The target is a chitinase from an unclassified Paenibacillus.

Target sequence: MLSWNFNYGLFSSIIYGDKSVLLDNPEIVAADGKIGYMTAILFWMTPQVPKPSAHDVMVGRWKPNAQERSLGLDSPGFGITIMVLNGLEANLGETEGSPVQRRAGHYRDITKRMGIDITGEKVDTLNMKPFES

Starting binder: MDSFKFKNEKLFTKVLAAMLELLATFQEGKKGEVDMDEIYNFVDFMVKKLKESGKKEFTDKDYLDAFIDTAEDFDDEDAKELGKELRKILN

All structures and binding changes here come from a model's predictions for each variant, not from measurements.

Per the model, combining M1R, L11F, T13W and Y40N probably impaired recognition of the target severely. In the starting binder, the first parent, Leu11 rested on the target's Met58 and Val59, Thr13 met Ile116, and Tyr40 hydrogen-bonded to Asp109. Larger rings may have crowded the first two sites, but the model could not place the variant reliably, and no single mutation could be blamed.

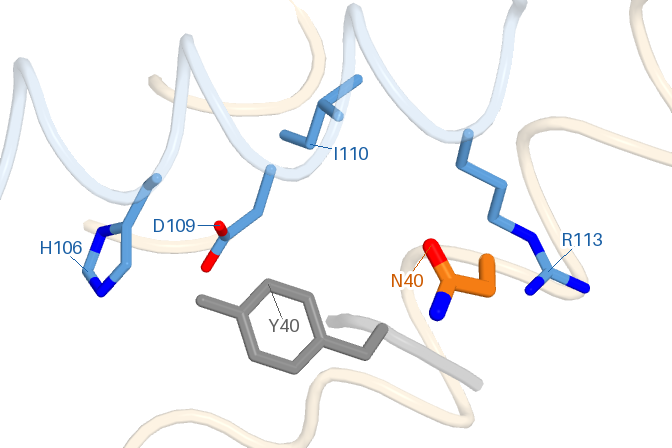
Y40N, with the old side chain gray, the new one orange, and the target's His106, Asp109, Ile110 and Arg113 blue. Each close-up shows one of several predicted models, with close polar atoms joined by dashes; the text counts only contacts that most of the models share.

Next came A17L, E28D, D76N and E85R. Together they hurt predicted binding badly, again leaving no trustworthy complex. The parent's Ala17 sat against the target's Tyr107 and Ile110, where leucine may not have fitted. Shortening Glu28 could also have strained its salt bridge to the target's Arg102.

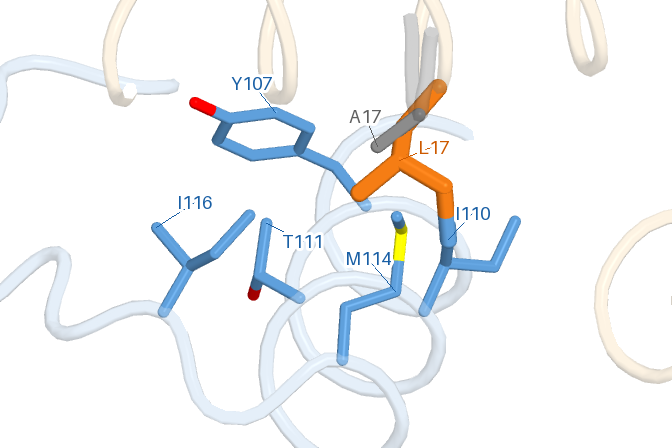
A17L beside the target's Tyr107, Ile110, Thr111, Met114 and Ile116.

With N41I, the binder was expected to bind worse. Neither side chain at this second-helix position steadily touched the target. Elsewhere, the binder's Thr25 lost a hydrogen bond to the target's Arg103, but the contacts offered no direct explanation.

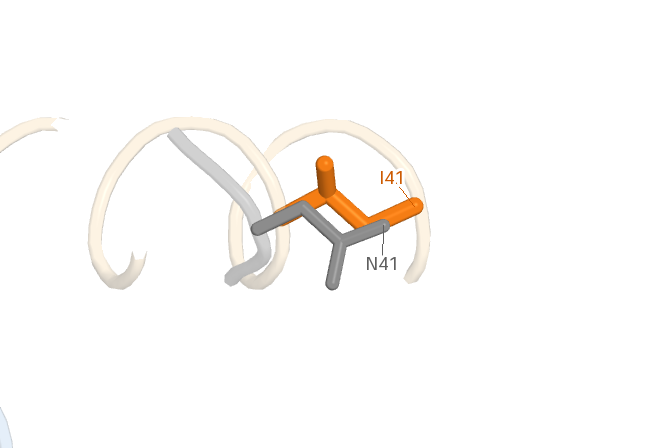
N41I, with no target residue close enough to draw.

The D44L variant bound better in the model and became the parent. Asp44, in the second helix, had formed a salt bridge with the target's Arg113, whereas leucine packed against Met114. A hydrophobic contact may have been worth more here than the ion pair, although the whole binder also shifted.

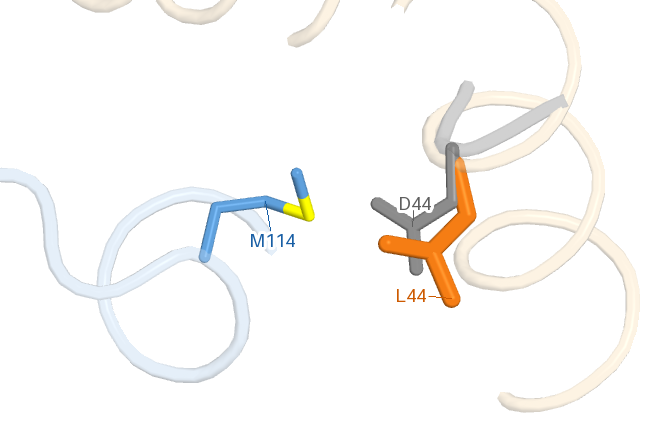
D44L beside the target's Met114, with the old binder laid onto the new pose.

Engineering in V15K gave the target a much looser predicted partner, with no dependable pose. Val15, in the first helix, had nestled against the target's Met58 and Val59. That greasy patch probably offered nothing to offset the cost of burying a charge.

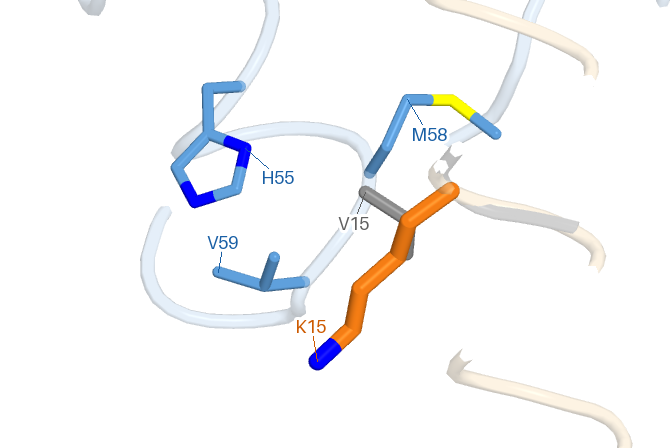
V15K near the target's His55, Met58 and Val59.

According to the model, A18G with L82M probably left recognition intact, and the parent stayed. Ala18 had fitted among the target's Trp44, Met58, Phe78 and Tyr107, which glycine only grazed. In the fourth helix, Met82 kept leucine's contact with the target's Tyr37 and added Met38. Either both changes mattered little or they offset each other.

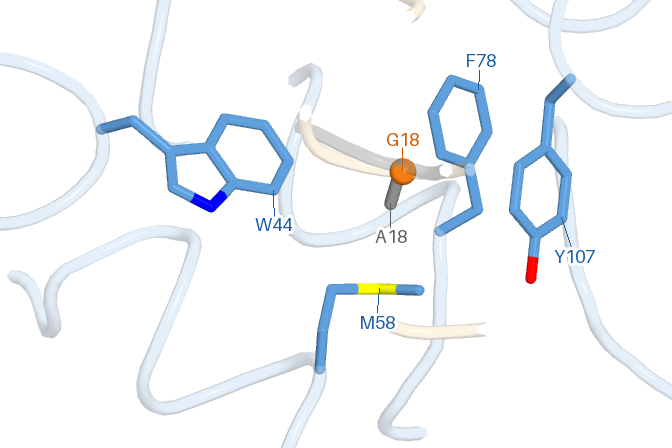
A18G among the target's Trp44, Met58, Phe78 and Tyr107.

Now consider M19F, L20G, G29K and K31Y, all in the first helix. They greatly helped predicted binding, and all four were carried forward. Met19 had touched the target's Trp44, while Phe19 reached both Trp44 and Ile41, plausibly because a broad ring filled that hydrophobic surface better. Position 20 remained marginal, position 31 made no steady contact, and Lys29 landed near the target's like-charged Arg103. The binder's Glu21 also gained a salt bridge to Arg103, and Glu28 a hydrogen bond to His106. No mutation was tested alone, so the credit belonged to the set.

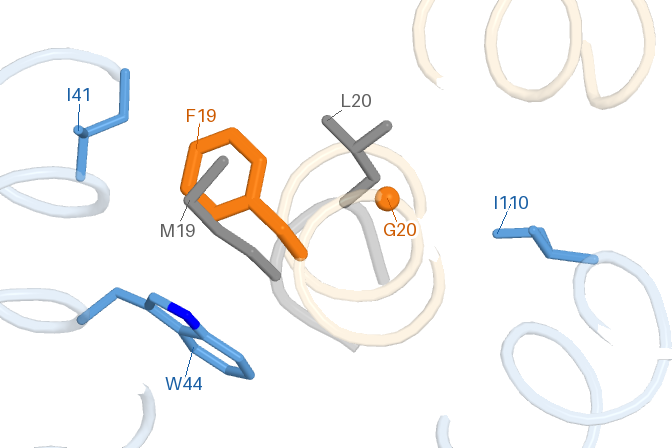
M19F and L20G with the target's Ile41, Trp44 and Ile110.

Once T25K was made, the binder was predicted to bind far worse, and its placement became uncertain. Thr25 had only brushed the target's Arg103 and His106. A long, positive side chain may have been both crowded and repelled beside that arginine.

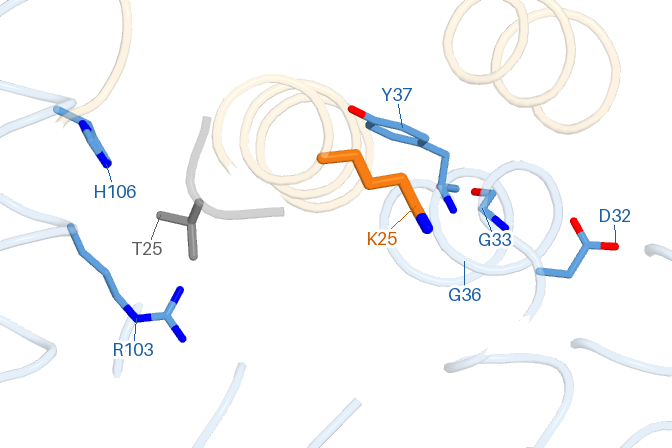
T25K laid onto the parent's pose, near the target's Asp32, Gly33, Gly36, Tyr37, Arg103 and His106.

The variant with T13K, L22N, Y63H and L82M bound about equally in the model and was not kept. Lys13 retained threonine's contacts with the target's Met114 and Ile116. Asn22 stayed against Trp44 and replaced leucine's packing on Ala40 with a hydrogen bond to its backbone, perhaps compensating for the added polarity. His63 kept the target's His55 but traded Val59 for Met45, and Met82 added Lys34.

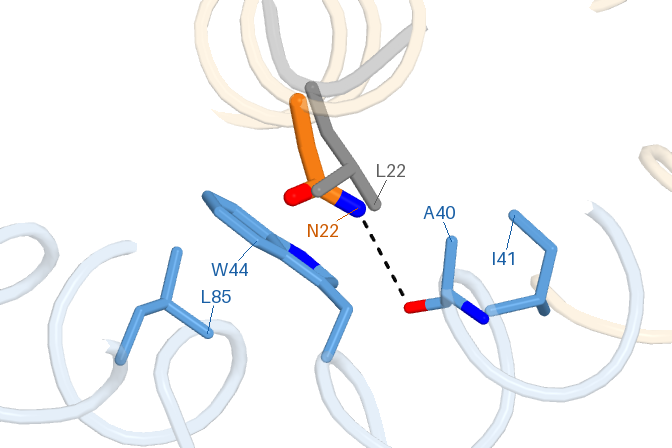
L22N beside the target's Ala40, Ile41, Trp44 and Leu85.

Introducing V15L, E21Y, L22D and K30V made the binder a far looser partner, by prediction. Tyr21 reached the target's Trp44 but replaced glutamate's salt bridge to Arg103 with a hydrogen bond. Asp22 lost the target's Ala40 and put a charge against Trp44, probably harder to accommodate than neutral asparagine. Leu15 exchanged the target's Met58 for His55, and Val30 gave up lysine's hydrogen bonds to the backbone of Ala30 and Ala31. Any of these could have contributed.

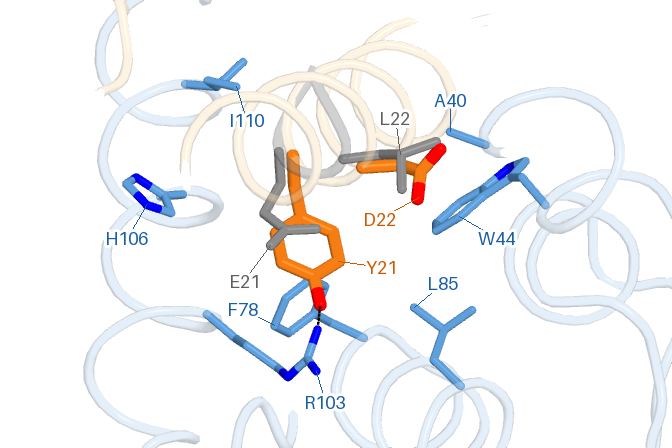
E21Y and L22D among the target's Ala40, Trp44, Phe78, Leu85, Arg103, His106 and Ile110.

The model suggested that L23K, D60N, Y63R and F67L sharply impaired recognition, and it found no convincing pose. The parent's Leu23, Tyr63 and Phe67 had covered the target's Tyr37, His55, Val59 and Ile41, while Asp60 paired with Arg61. Adding two positive charges to this largely nonpolar face while removing an acid may have been too much.

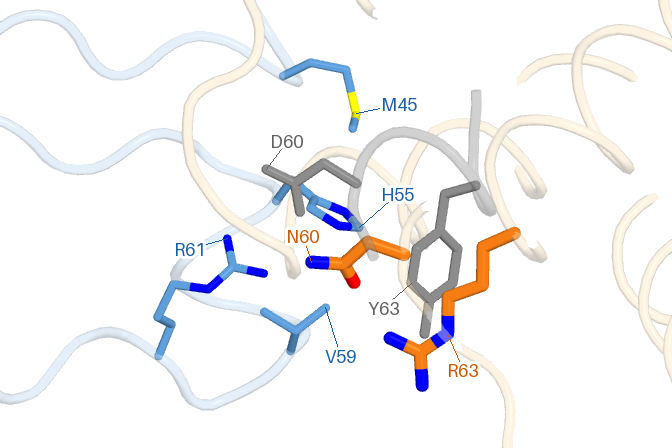
D60N and Y63R laid onto the parent's pose, near the target's Met45, His55, Val59 and Arg61.

Then there was E81D, in the fourth helix. It made no real difference to predicted binding and was not adopted. The shorter acid still formed a salt bridge with the target's Lys34, suggesting that length mattered little here.

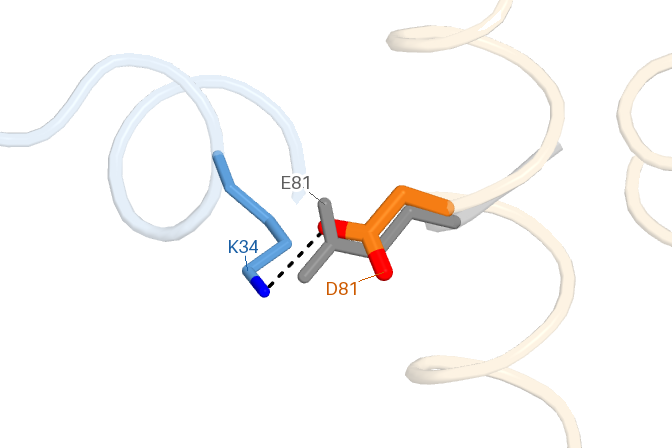
E81D beside the target's Lys34.

With F19L, Y40F, E85M and L86Y in place, the binder was expected to bind worse. Leu19 scarcely reached the target's Ile41 and Trp44, where phenylalanine had packed, and Phe40 kept tyrosine's contacts with Arg113 and Met114. Met85 added the target's Ile35 and Met38, and Tyr86 added Ile41 and Leu42. The extra fourth-helix packing brought no net benefit, possibly because the loss at position 19 outweighed it.

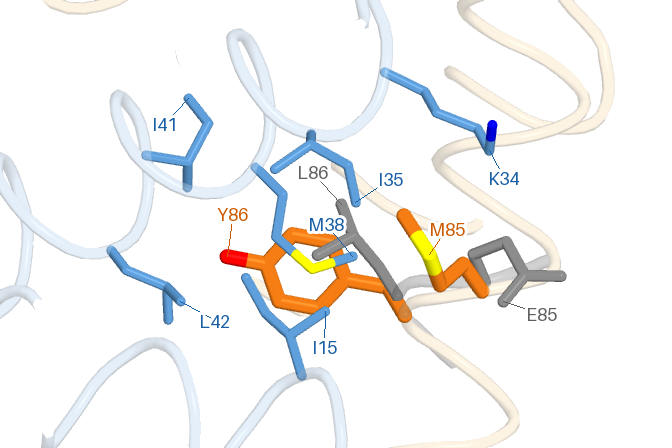
E85M and L86Y with the target's Ile15, Lys34, Ile35, Met38, Ile41 and Leu42.

The F26N variant probably bound about as well as the parent, the model indicated, so Phe26 stayed. Asparagine lost the target's Gly36 but kept Tyr37, and the backbone of the binder's Gln27 gained a hydrogen bond to that tyrosine. The ring seemed dispensable at this point in the first helix.

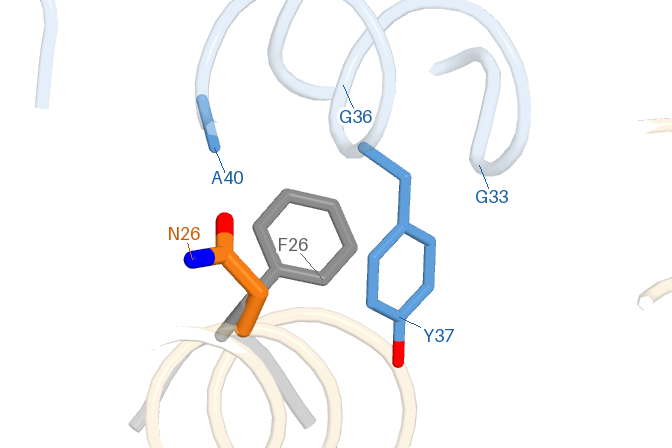
F26N near the target's Gly33, Gly36, Tyr37 and Ala40.

Building in A17V and F19H produced a much looser computed partner. His19 hardly touched the target's Ile41 and Trp44. Val17 added Thr111 to alanine's contacts, but the binder's Ala18 and Glu21 both lost the target's Tyr107. Extra bulk at 17 may have nudged the helix away, or the smaller, more polar ring at 19 may have anchored it poorly.

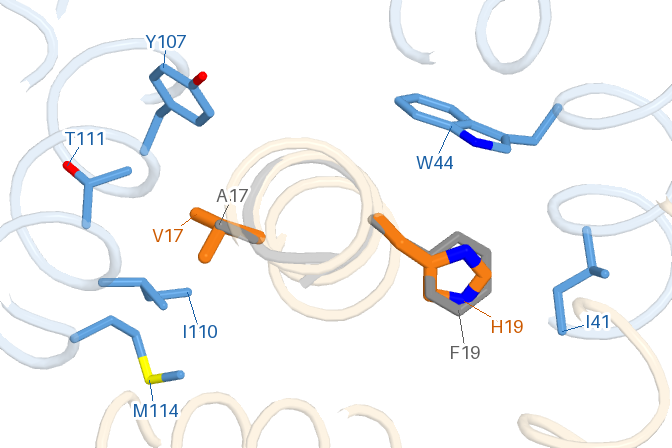
A17V and F19H with the target's Ile41, Trp44, Tyr107, Ile110, Thr111 and Met114.

Per the model, E81K probably impaired recognition greatly. Lysine still lay against the target's Lys34, but the salt bridge was gone, and the binder's Glu21 and Glu28 lost contacts with Tyr107 and His106. That bridge had also vanished in both L82M candidates without a net penalty, so the reversed charge was a likelier cause than the missing bridge alone.

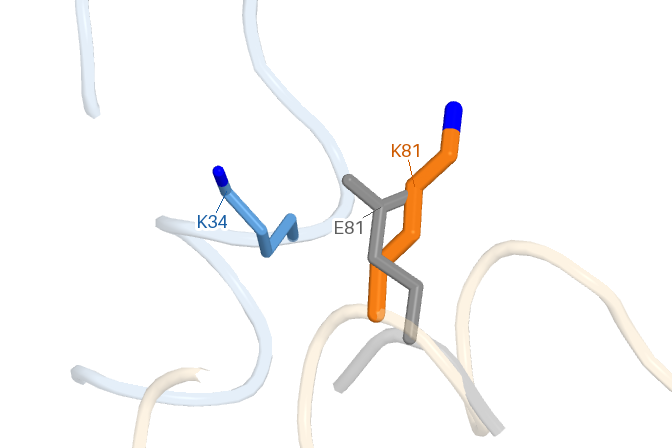
E81K beside the target's Lys34.

Let's turn to T13L and N91Q. The pair helped predicted binding and became the parent. Leu13 touched the target's Met114 and Ile116, as threonine had, and the binder's Ala17 now reached Met114 too. Leucine plausibly suited those nonpolar partners better. Terminal residue 91 made no steady contact before or after, though its effect was not separated out.

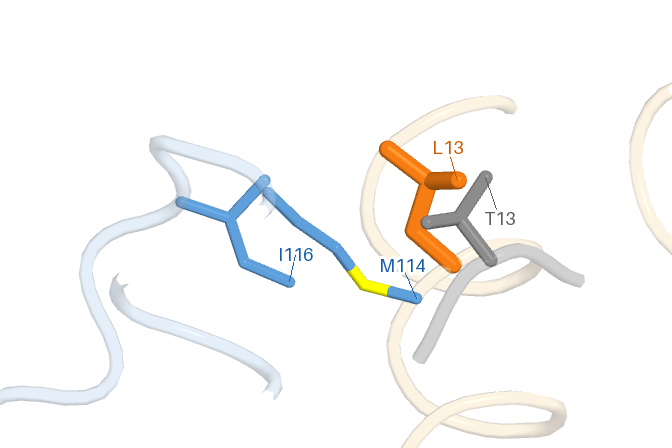
T13L against the target's Met114 and Ile116.

When F19Q, L23Q, A24S and Y40D were made, the binder was predicted to bind far worse. Gln19 kept the target's Trp44 but lost Ile41, Gln23 stayed on Tyr37, and Ser24 lost alanine's packing on His106. Asp40 gained a salt bridge to the target's Arg113, but gave up tyrosine's backbone hydrogen bond and Met114 contact, and sat near the like-charged Asp109. One ion pair apparently could not make up for so much lost nonpolar surface.

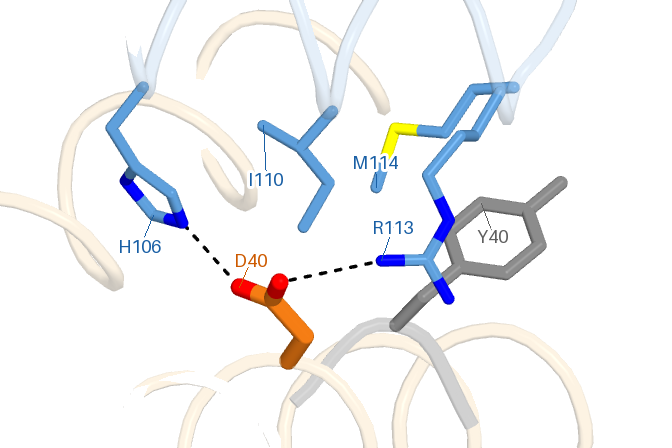
Y40D near the target's His106, Ile110, Arg113 and Met114.

The best design overall carried T13L, M19F, L20G, G29K, K31Y, D44L and N91Q. It was predicted to bind far better than the starting binder, with a confidently modelled interface.

Final binder: MDSFKFKNEKLFLKVLAAFGELLATFQEKKYGEVDMDEIYNFVLFMVKKLKESGKKEFTDKDYLDAFIDTAEDFDDEDAKELGKELRKILQ

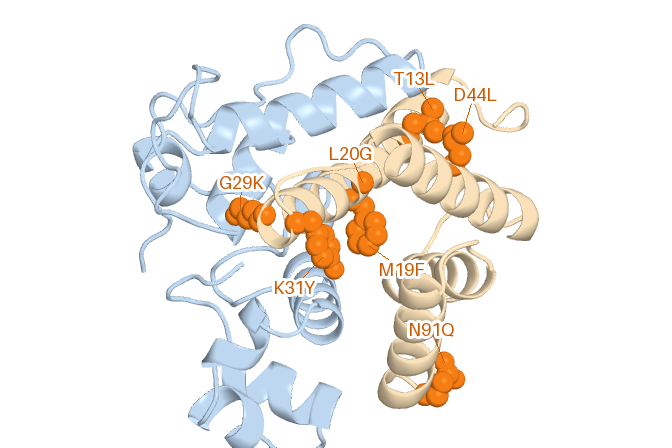
The final complex, with the target pale blue, the binder pale orange and the changed side chains as orange spheres.

For this target, the predictions favor a first helix with a close-fitting hydrophobic face: Leu13 on the target's Met114 and Ile116, Val15 on Met58 and Val59, small Ala17 against Tyr107 and Ile110, and Phe19 across Ile41 and Trp44. Every candidate that enlarged Ala17 or replaced Phe19 or Tyr40 fared worse, though always with other mutations present. Around that face, the modelled interface pairs the binder's Glu21 and Glu28 with the target's Arg103 and Arg102, lays Tyr40 along Arg113 and Met114, and accepts either acid at 81 opposite Lys34. At position 44, the predictions prefer leucine to aspartate, while position 26 tolerates asparagine and positions 22 and 82 appear to allow some variety. They argue most clearly against lysine at binder positions 15, 25 and 81, and more tentatively against bringing any charge onto the target's Trp44.